# Redesigning a minibinder against LytE

The starting design was a 63-residue, three-helix minibinder set against the probable peptidoglycan endopeptidase LytE from Clostridia.

Target sequence: MAIIVYTVNKGDTLHNIAEKFGSSVNAIARANGIVAPFKIYPDQSLRIPVFEEPNFITYTVQPGDTLYSLAEYFGTTVGELANANELEDPETIAINQVLRIPIKVQSLPNIYTVKPGDTLYSIAKRFDTTVSELINLNKITTPNVIYPGQQIKLS

Starting design: SEERVRRAAEEFVRENPEIDDLLEAQIRALRWAKRKGLDFSEYEQQILKLLVRALVLRRRAAR

Predicted complex (target, then binder):
Amino acid sequence: MAIIVYTVNKGDTLHNIAEKFGSSVNAIARANGIVAPFKIYPDQSLRIPVFEEPNFITYTVQPGDTLYSLAEYFGTTVGELANANELEDPETIAINQVLRIPIKVQSLPNIYTVKPGDTLYSIAKRFDTTVSELINLNKITTPNVIYPGQQIKLS
Amino acid sequence: SEERVRRAAEEFVRENPEIDDLLEAQIRALRWAKRKGLDFSEYEQQILKLLVRALVLRRRAAR
């Protein structure tokens, strides 16, 4: 999400500012700590959250790609790729064609499942972190005792 | 920007050909980017993880 700093002009309302920048009244109010009745004044500086980033990334088809392999690589489906790109025949994509890859903006879990023989030290080394960070993040009280199947937050 | 994240993902995966586990690759890429001072937003971090996944899976498929 991008933020524009905007100086209120005479006659502005949150409504017309939201329309001007492709934002919403509620988004602007939240970003600026404004509560009902949503009054604004000329020369007031507002932080305007503008148009959220699209829920897709762009990808240029490489030799050997198919919609099937791309769906697998990006964790989506052939149907979603075809729909996002308005493809009449989902089996035909061309090298250098630019595709929209739908993404779901969500927090992917950064959780590791402990395996036999793991220690917090070996886990920390493997994931380029520290035992102290793992202890703090996971509220571990007995750091020498972890069990296979235990779930460890990594960040 | 999306292009900045793409370059970071490509550089990380290229420089770490031995990393084959997806979770390991994604977490190490996030920490590597932080050490590089790239200052990715939460959205950009999710894109980094997605691109790293795709690059690692493509590398696996090429073997």

The binder's second helix lay against target Phe127 and Leu154, with salt bridges nearby to target Arg126, Asp128 and Glu133. Its third helix ran across target Ile103, Ile57, Phe74 and Tyr73, while its first reached the target strand at Ile57 and Thr58.

All structures and binding outcomes here were computed, and none was measured. Each round began from the best design so far, called the parent.

1. Changing binder Val56 to Ala appeared to impair predicted binding severely. Val56, in the third helix, had no steady contact with the target, so contacts do not explain why the variant could not be placed reliably. The valine may have supported the binder's own fold.

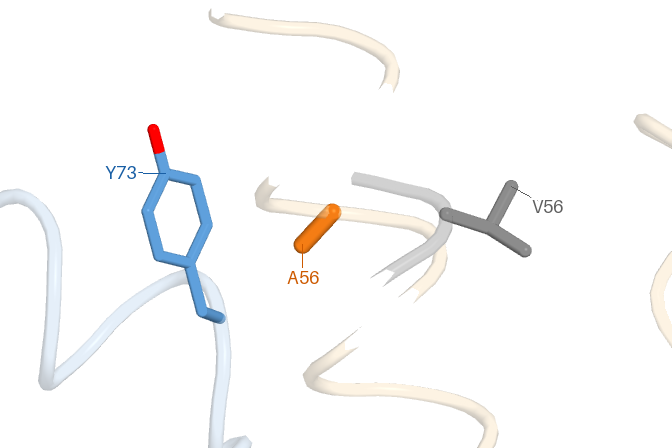
Val56 to Ala, overlaid on the parent's pose near target Tyr73, with the old side chain gray, the new one orange and the target blue. Throughout, dashed lines are the polar contacts of just the one model drawn; the description keeps to bonds found in a majority of the models.

2. The Tyr43 to Phe variant was expected to bind about as well as the parent, which stayed in place. This third-helix ring still rested on target Ile103 and Val105, but exchanged target Glu53 for Gly22 and lost its hydrogen bond to the Pro54 backbone. The hydroxyl seemed dispensable.

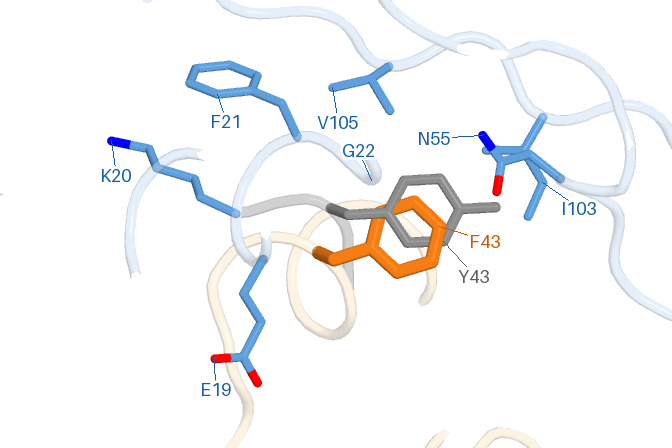
Tyr43 to Phe, with target Gly22, Ile103 and Val105.

3. For the Glu2 to Gln variant, predicted affinity declined sharply. In the first helix, Glu2 had touched target Ile57 and hydrogen-bonded to both the backbone and side chain of Thr58. No dependable pose emerged with the neutral amide, and those contacts alone do not explain so large a loss.

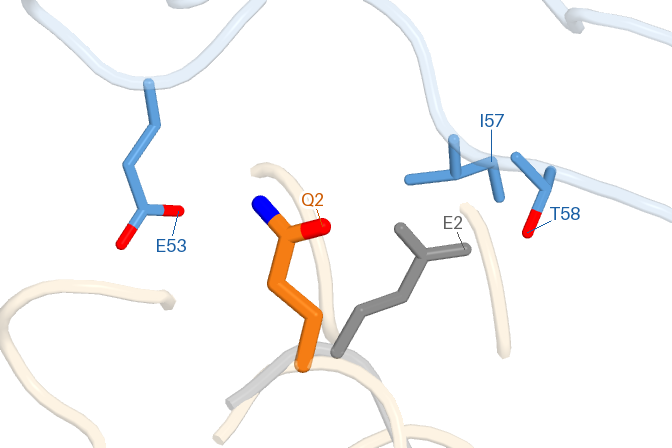
Glu2 to Gln, overlaid on the parent's pose beside target Ile57 and Thr58.

4. Next came Leu23 to Glu with Ala54 to His, a pair that tended to worsen modelled binding. In the second helix, Glu23 kept target Tyr112 and bonded to the Thr113 backbone, but gave up Phe127 and Leu154. In the third, His54 added target Tyr59 to its Tyr73 and Phe74 contacts. A charge in a hydrophobic patch may have been costly, though neither substitution was tried alone.

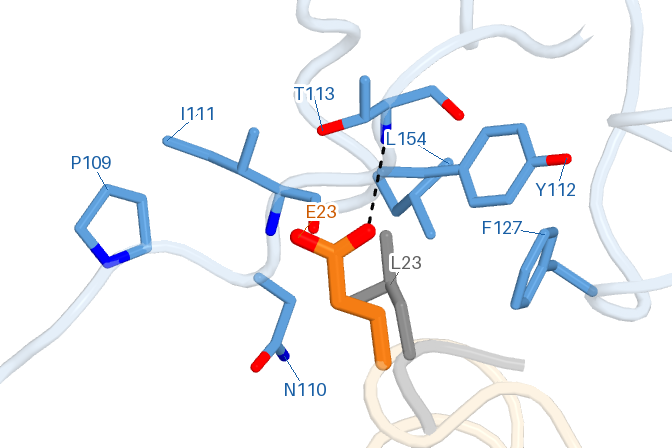
Leu23 to Glu, with target Tyr112, Thr113, Phe127 and Leu154.

5. Leu23 to Arg together with Arg31 to Phe was predicted to leave the binder far less able to bind. The variant had no convincing placement. It put a charge where leucine had met hydrophobic side chains and removed the second helix's salt bridge to target Glu133, and either change could have been responsible.

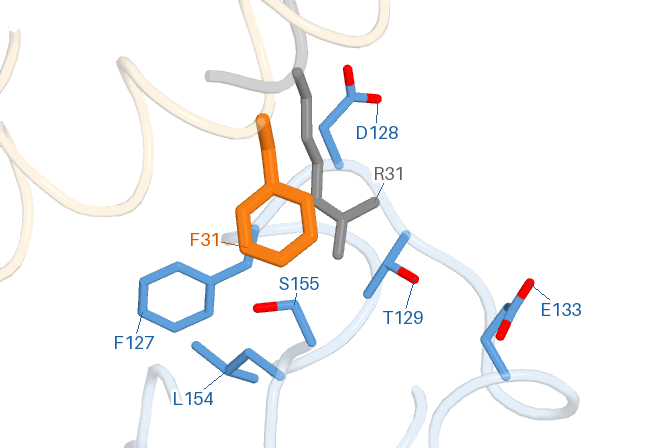
Arg31 to Phe, with target Asp128, Thr129 and Glu133.

6. Leu23 to Tyr likely disfavored complex formation, according to the prediction. The tyrosine kept target Phe127 and hydrogen-bonded to the Ile111 backbone, but lost Tyr112 and Leu154. Binder Lys49 also lost its bond to target Asn110. The compact leucine probably fitted this patch better than a long, polar-tipped ring.

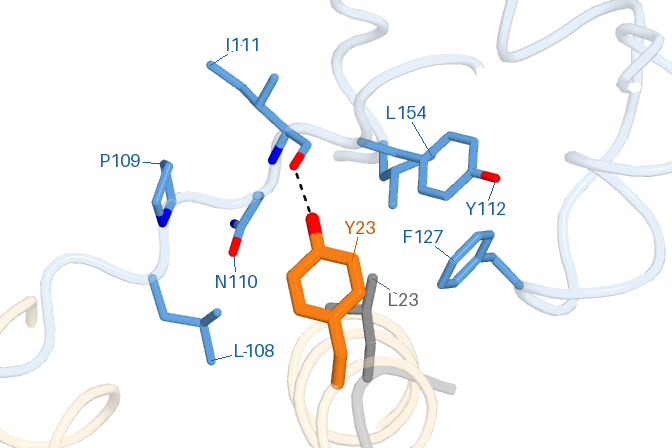
Leu23 to Tyr, with target Ile111, Tyr112, Phe127 and Leu154.

7. Leu23 to Phe combined with Arg58 to Asp appeared to impair computed binding greatly, leaving no reliable pose. In the third helix, Arg58 had bonded to target Tyr59, leaned on Tyr73 and paired with Asp65. An aspartate could repel that acid, but its effect cannot be separated from the added bulk at binder position 23.

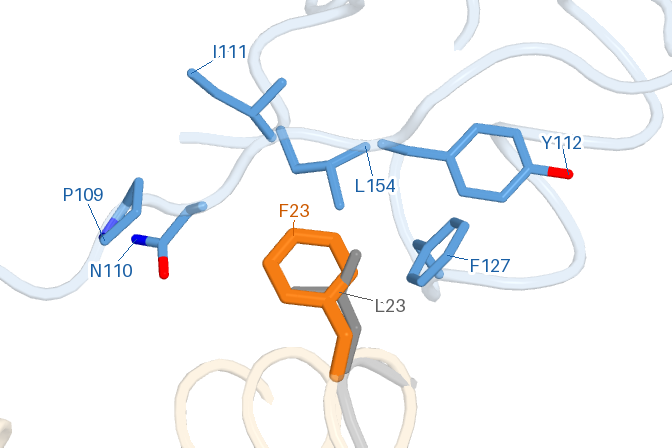
Leu23 to Phe, overlaid on the parent's pose among target Tyr112, Phe127 and Leu154.

8. The Arg31 to Tyr variant was expected to bind far less tightly than the parent, and its position on the target was unresolved. Arg31 had hydrogen-bonded to target Thr129 and the backbones of Phe127 and Leu154, besides pairing with Glu133. A neutral, rigid ring presumably could not reproduce that network.

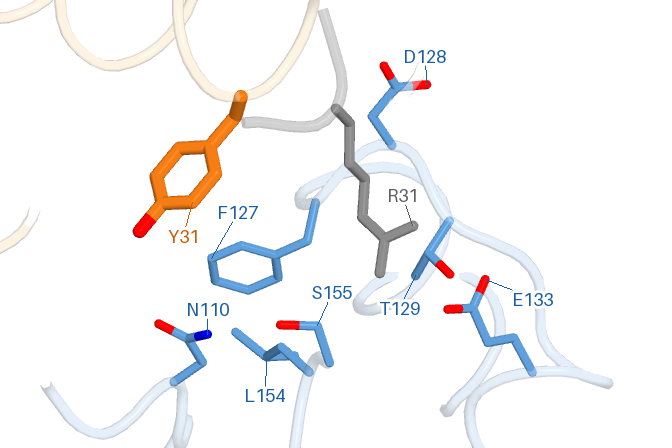
Arg31 to Tyr, overlaid on the parent's pose near target Phe127, Thr129, Glu133 and Leu154.

9. For the Leu51 to Trp variant, predicted affinity improved, and it became the parent. This third-helix leucine had reached only target Ile57, whereas tryptophan also covered Tyr59 and Phe74. The broader hydrophobic contact apparently outweighed the loss of hydrogen bonds from binder Glu2 to the side chain of target Thr58 and from binder Arg6 to its backbone.

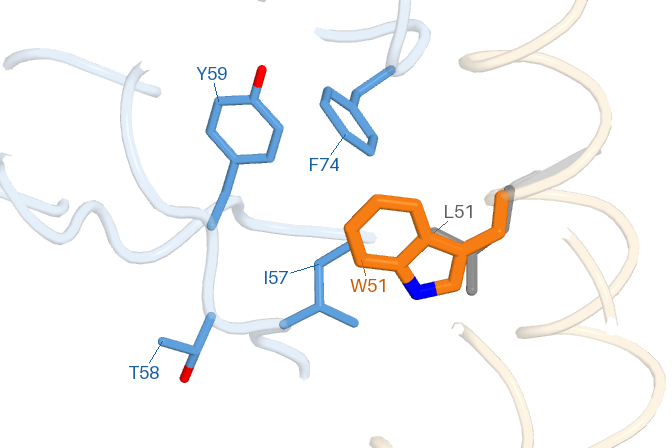
Leu51 to Trp, with target Ile57, Tyr59 and Phe74.

10. Then came Tyr43 to Met, which tended to leave modelled binding alone and was not kept. In this parent, Tyr43 only grazed target Glu53, Ile103 and Val105, and methionine merely brushed Asn55. Trading one light contact for another probably changed little.

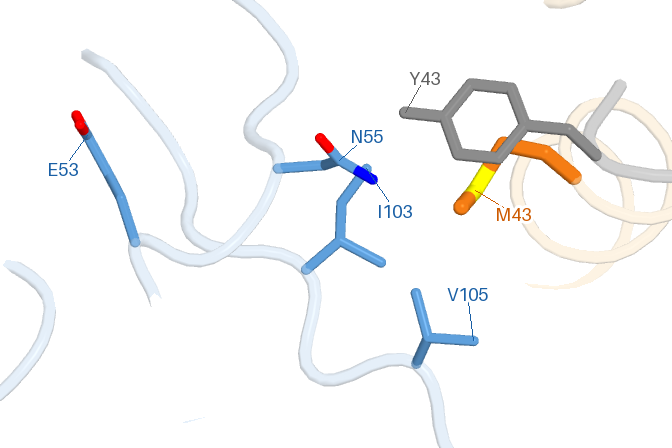
Tyr43 to Met, with target Glu53, Asn55, Ile103 and Val105.

11. Arg35 to His was predicted to leave the binder about as able to bind as before, so the parent stood. A salt bridge from the second helix to target Asp128 dwindled to a faint touch, suggesting that this charge pair contributed little.

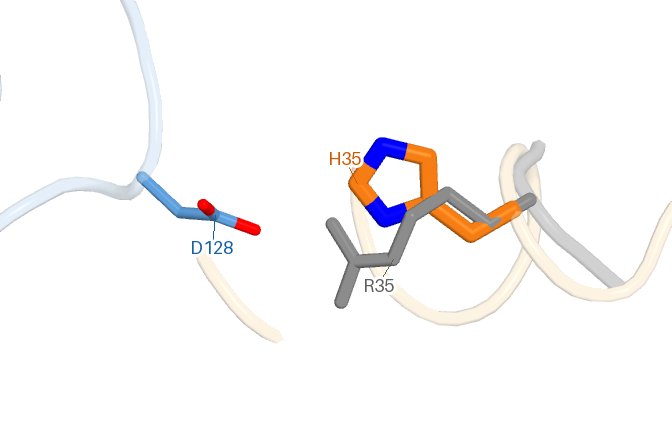
Arg35 to His, with target Asp128.

12. Glu2 to Gln together with Ile47 to Val likely favored complex formation in the model, and both were carried forward. Gln2 stayed against target Ile57, while its hydrogen bond moved from the Thr58 backbone to that of Phe56. In the third helix, the smaller Val47 kept target Ile57 but let go of Ile103. Gln2 had fared badly in round 3, so its effect seemed to depend on Val47, Trp51 or both. Neither new substitution can take the credit alone.

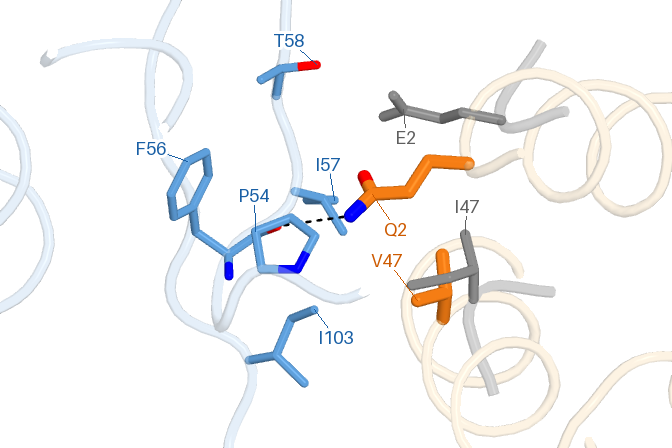
Glu2 to Gln and Ile47 to Val, with target Phe56, Ile57, Thr58 and Ile103.

13. Ala54 to Ile appeared to impair predicted binding. Alanine had nestled against target Tyr73 and Phe74, close enough for a backbone-to-backbone hydrogen bond with Tyr73. Isoleucine retained only Phe74, and binder Trp51 lost its own contact with that ring. The branched side chain probably crowded a close approach.

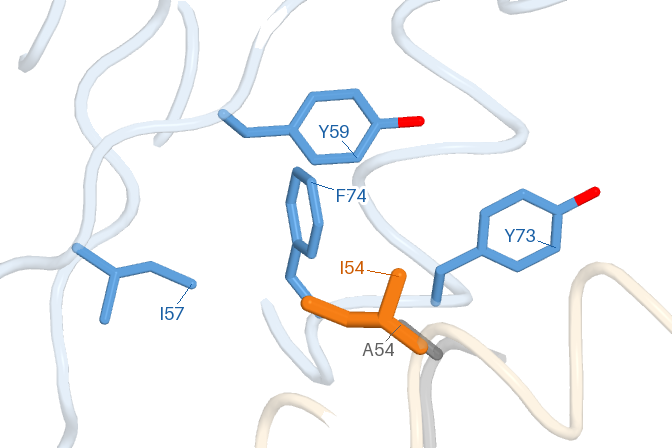
Ala54 to Ile, with target Tyr73 and Phe74.

14. The Asp21 to Glu variant was expected to bind much less tightly than the parent. Asp21, in the loop before the second helix, had formed a salt bridge with target Arg126. Glutamate kept the charge yet gave no trustworthy pose, suggesting that side-chain length mattered, perhaps for the loop's shape.

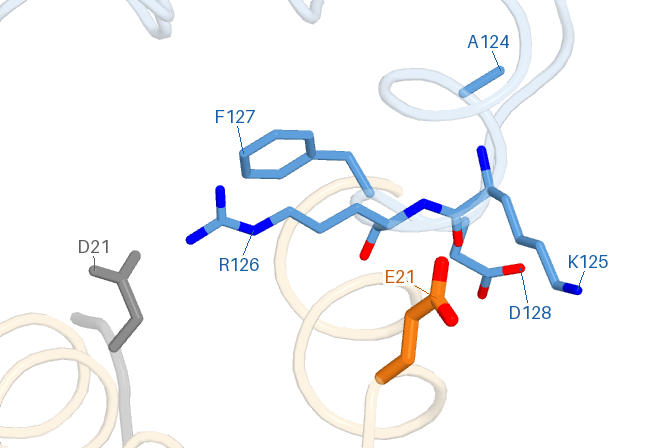
Asp21 to Glu, overlaid on the parent's pose near target Arg126 and Phe127.

15. For the Asp21 to Gln variant, computed affinity declined steeply, again without a settled pose. Glutamine has glutamate's extra length and no charge to offer target Arg126. Together, the two rounds pointed to a need for the shorter aspartate.

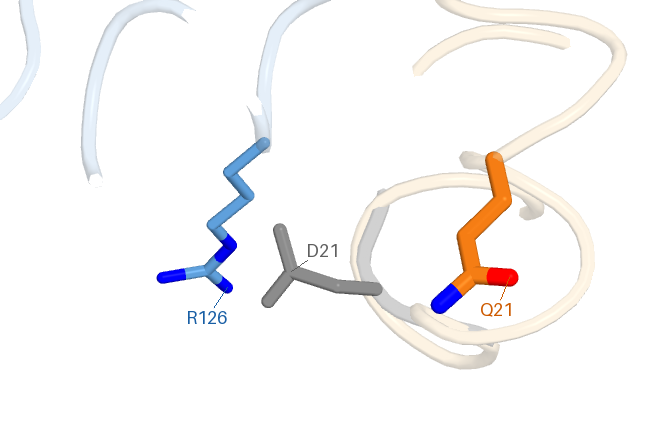
Asp21 to Gln, overlaid on the parent's pose beside target Arg126.

16. Next was Arg35 to Leu, which tended to leave predicted binding unchanged and was not adopted. Leucine gave up the salt bridge to target Asp128 and made no lasting contact in its place. As with histidine, the bridge seemed expendable, as charge pairs exposed to water often are.

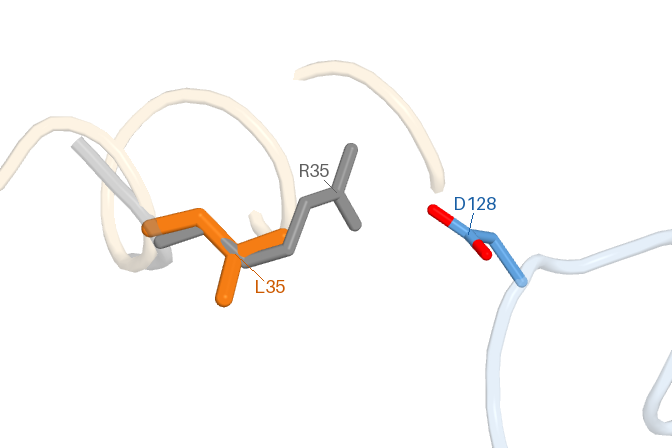
Arg35 to Leu, with target Asp128.

17. Lys49 to Phe was predicted to leave the binder better able to bind, and this variant became the parent. The third-helix lysine had hydrogen-bonded to target Asn110, whereas phenylalanine lay against Leu108 and Pro109. Binder Leu23 also gained target Pro109, and binder Gln46 gained target Leu108. This nonpolar stretch of loop seemed to suit a ring better than a charged amine.

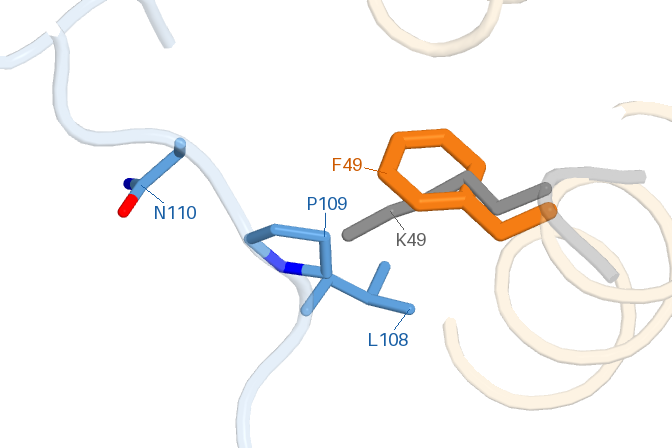
Lys49 to Phe, with target Leu108, Pro109 and Asn110.

18. Ser41 to Ala likely left modelled complex formation unaffected, and the parent was retained. Ser41, in the loop before the third helix, had only skimmed target Glu53, and alanine made no steady contact. There was apparently little to lose.

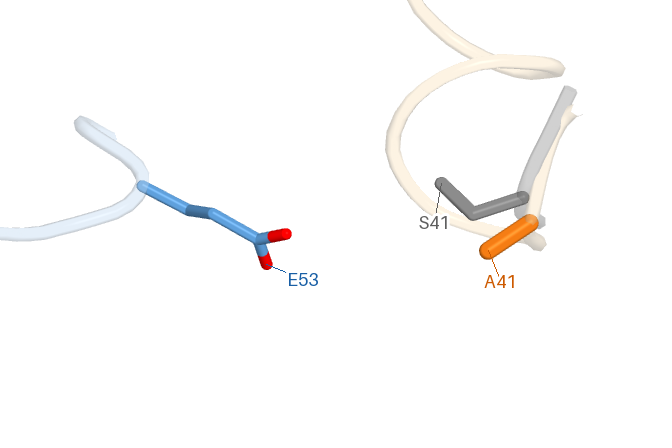
Ser41 to Ala, with target Glu53.

The best design came from round 17 and carried Glu2 to Gln, Ile47 to Val, Lys49 to Phe and Leu51 to Trp. It was predicted to bind far better than the starting design, with a confidently modelled interface.

Final design: SQERVRRAAEEFVRENPEIDDLLEAQIRALRWAKRKGLDFSEYEQQVLFLWVRALVLRRRAAR

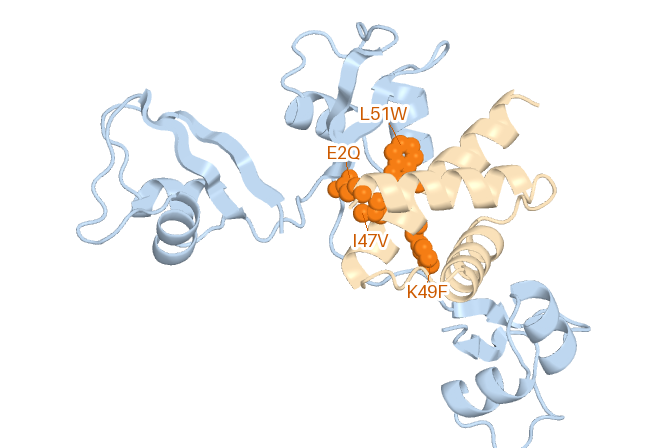
The final complex, with the target pale blue, the binder pale orange and the side chains that differ from the start as orange spheres.

Against this target, the predictions favored broad hydrophobic contact along the binder's third helix: Trp51 over target Ile57, Tyr59 and Phe74, and Phe49 on target Leu108 and Pro109. Nearby they preferred a small Ala54 against target Tyr73. Binder Gln2 and Val47 helped as a pair with Trp51 present. Binder Arg58 kept its salt bridge to target Asp65, though its contribution was never isolated.

Around the second helix, they favored the starting residues: a short, acidic Asp21 facing target Arg126, an aliphatic Leu23 among target Tyr112, Phe127 and Leu154, and a positive Arg31 reaching target Glu133. Binder positions 35, 41 and 43 tolerated the substitutions tried. The changes to avoid, by these predictions, were a longer side chain at 21, an aromatic ring at 31, branched bulk at 54, alanine at 56 and Gln2 alone in the starting design. Tyrosine at 23 was also disfavored, as probably were charges or phenylalanine there, although those appeared only alongside other substitutions.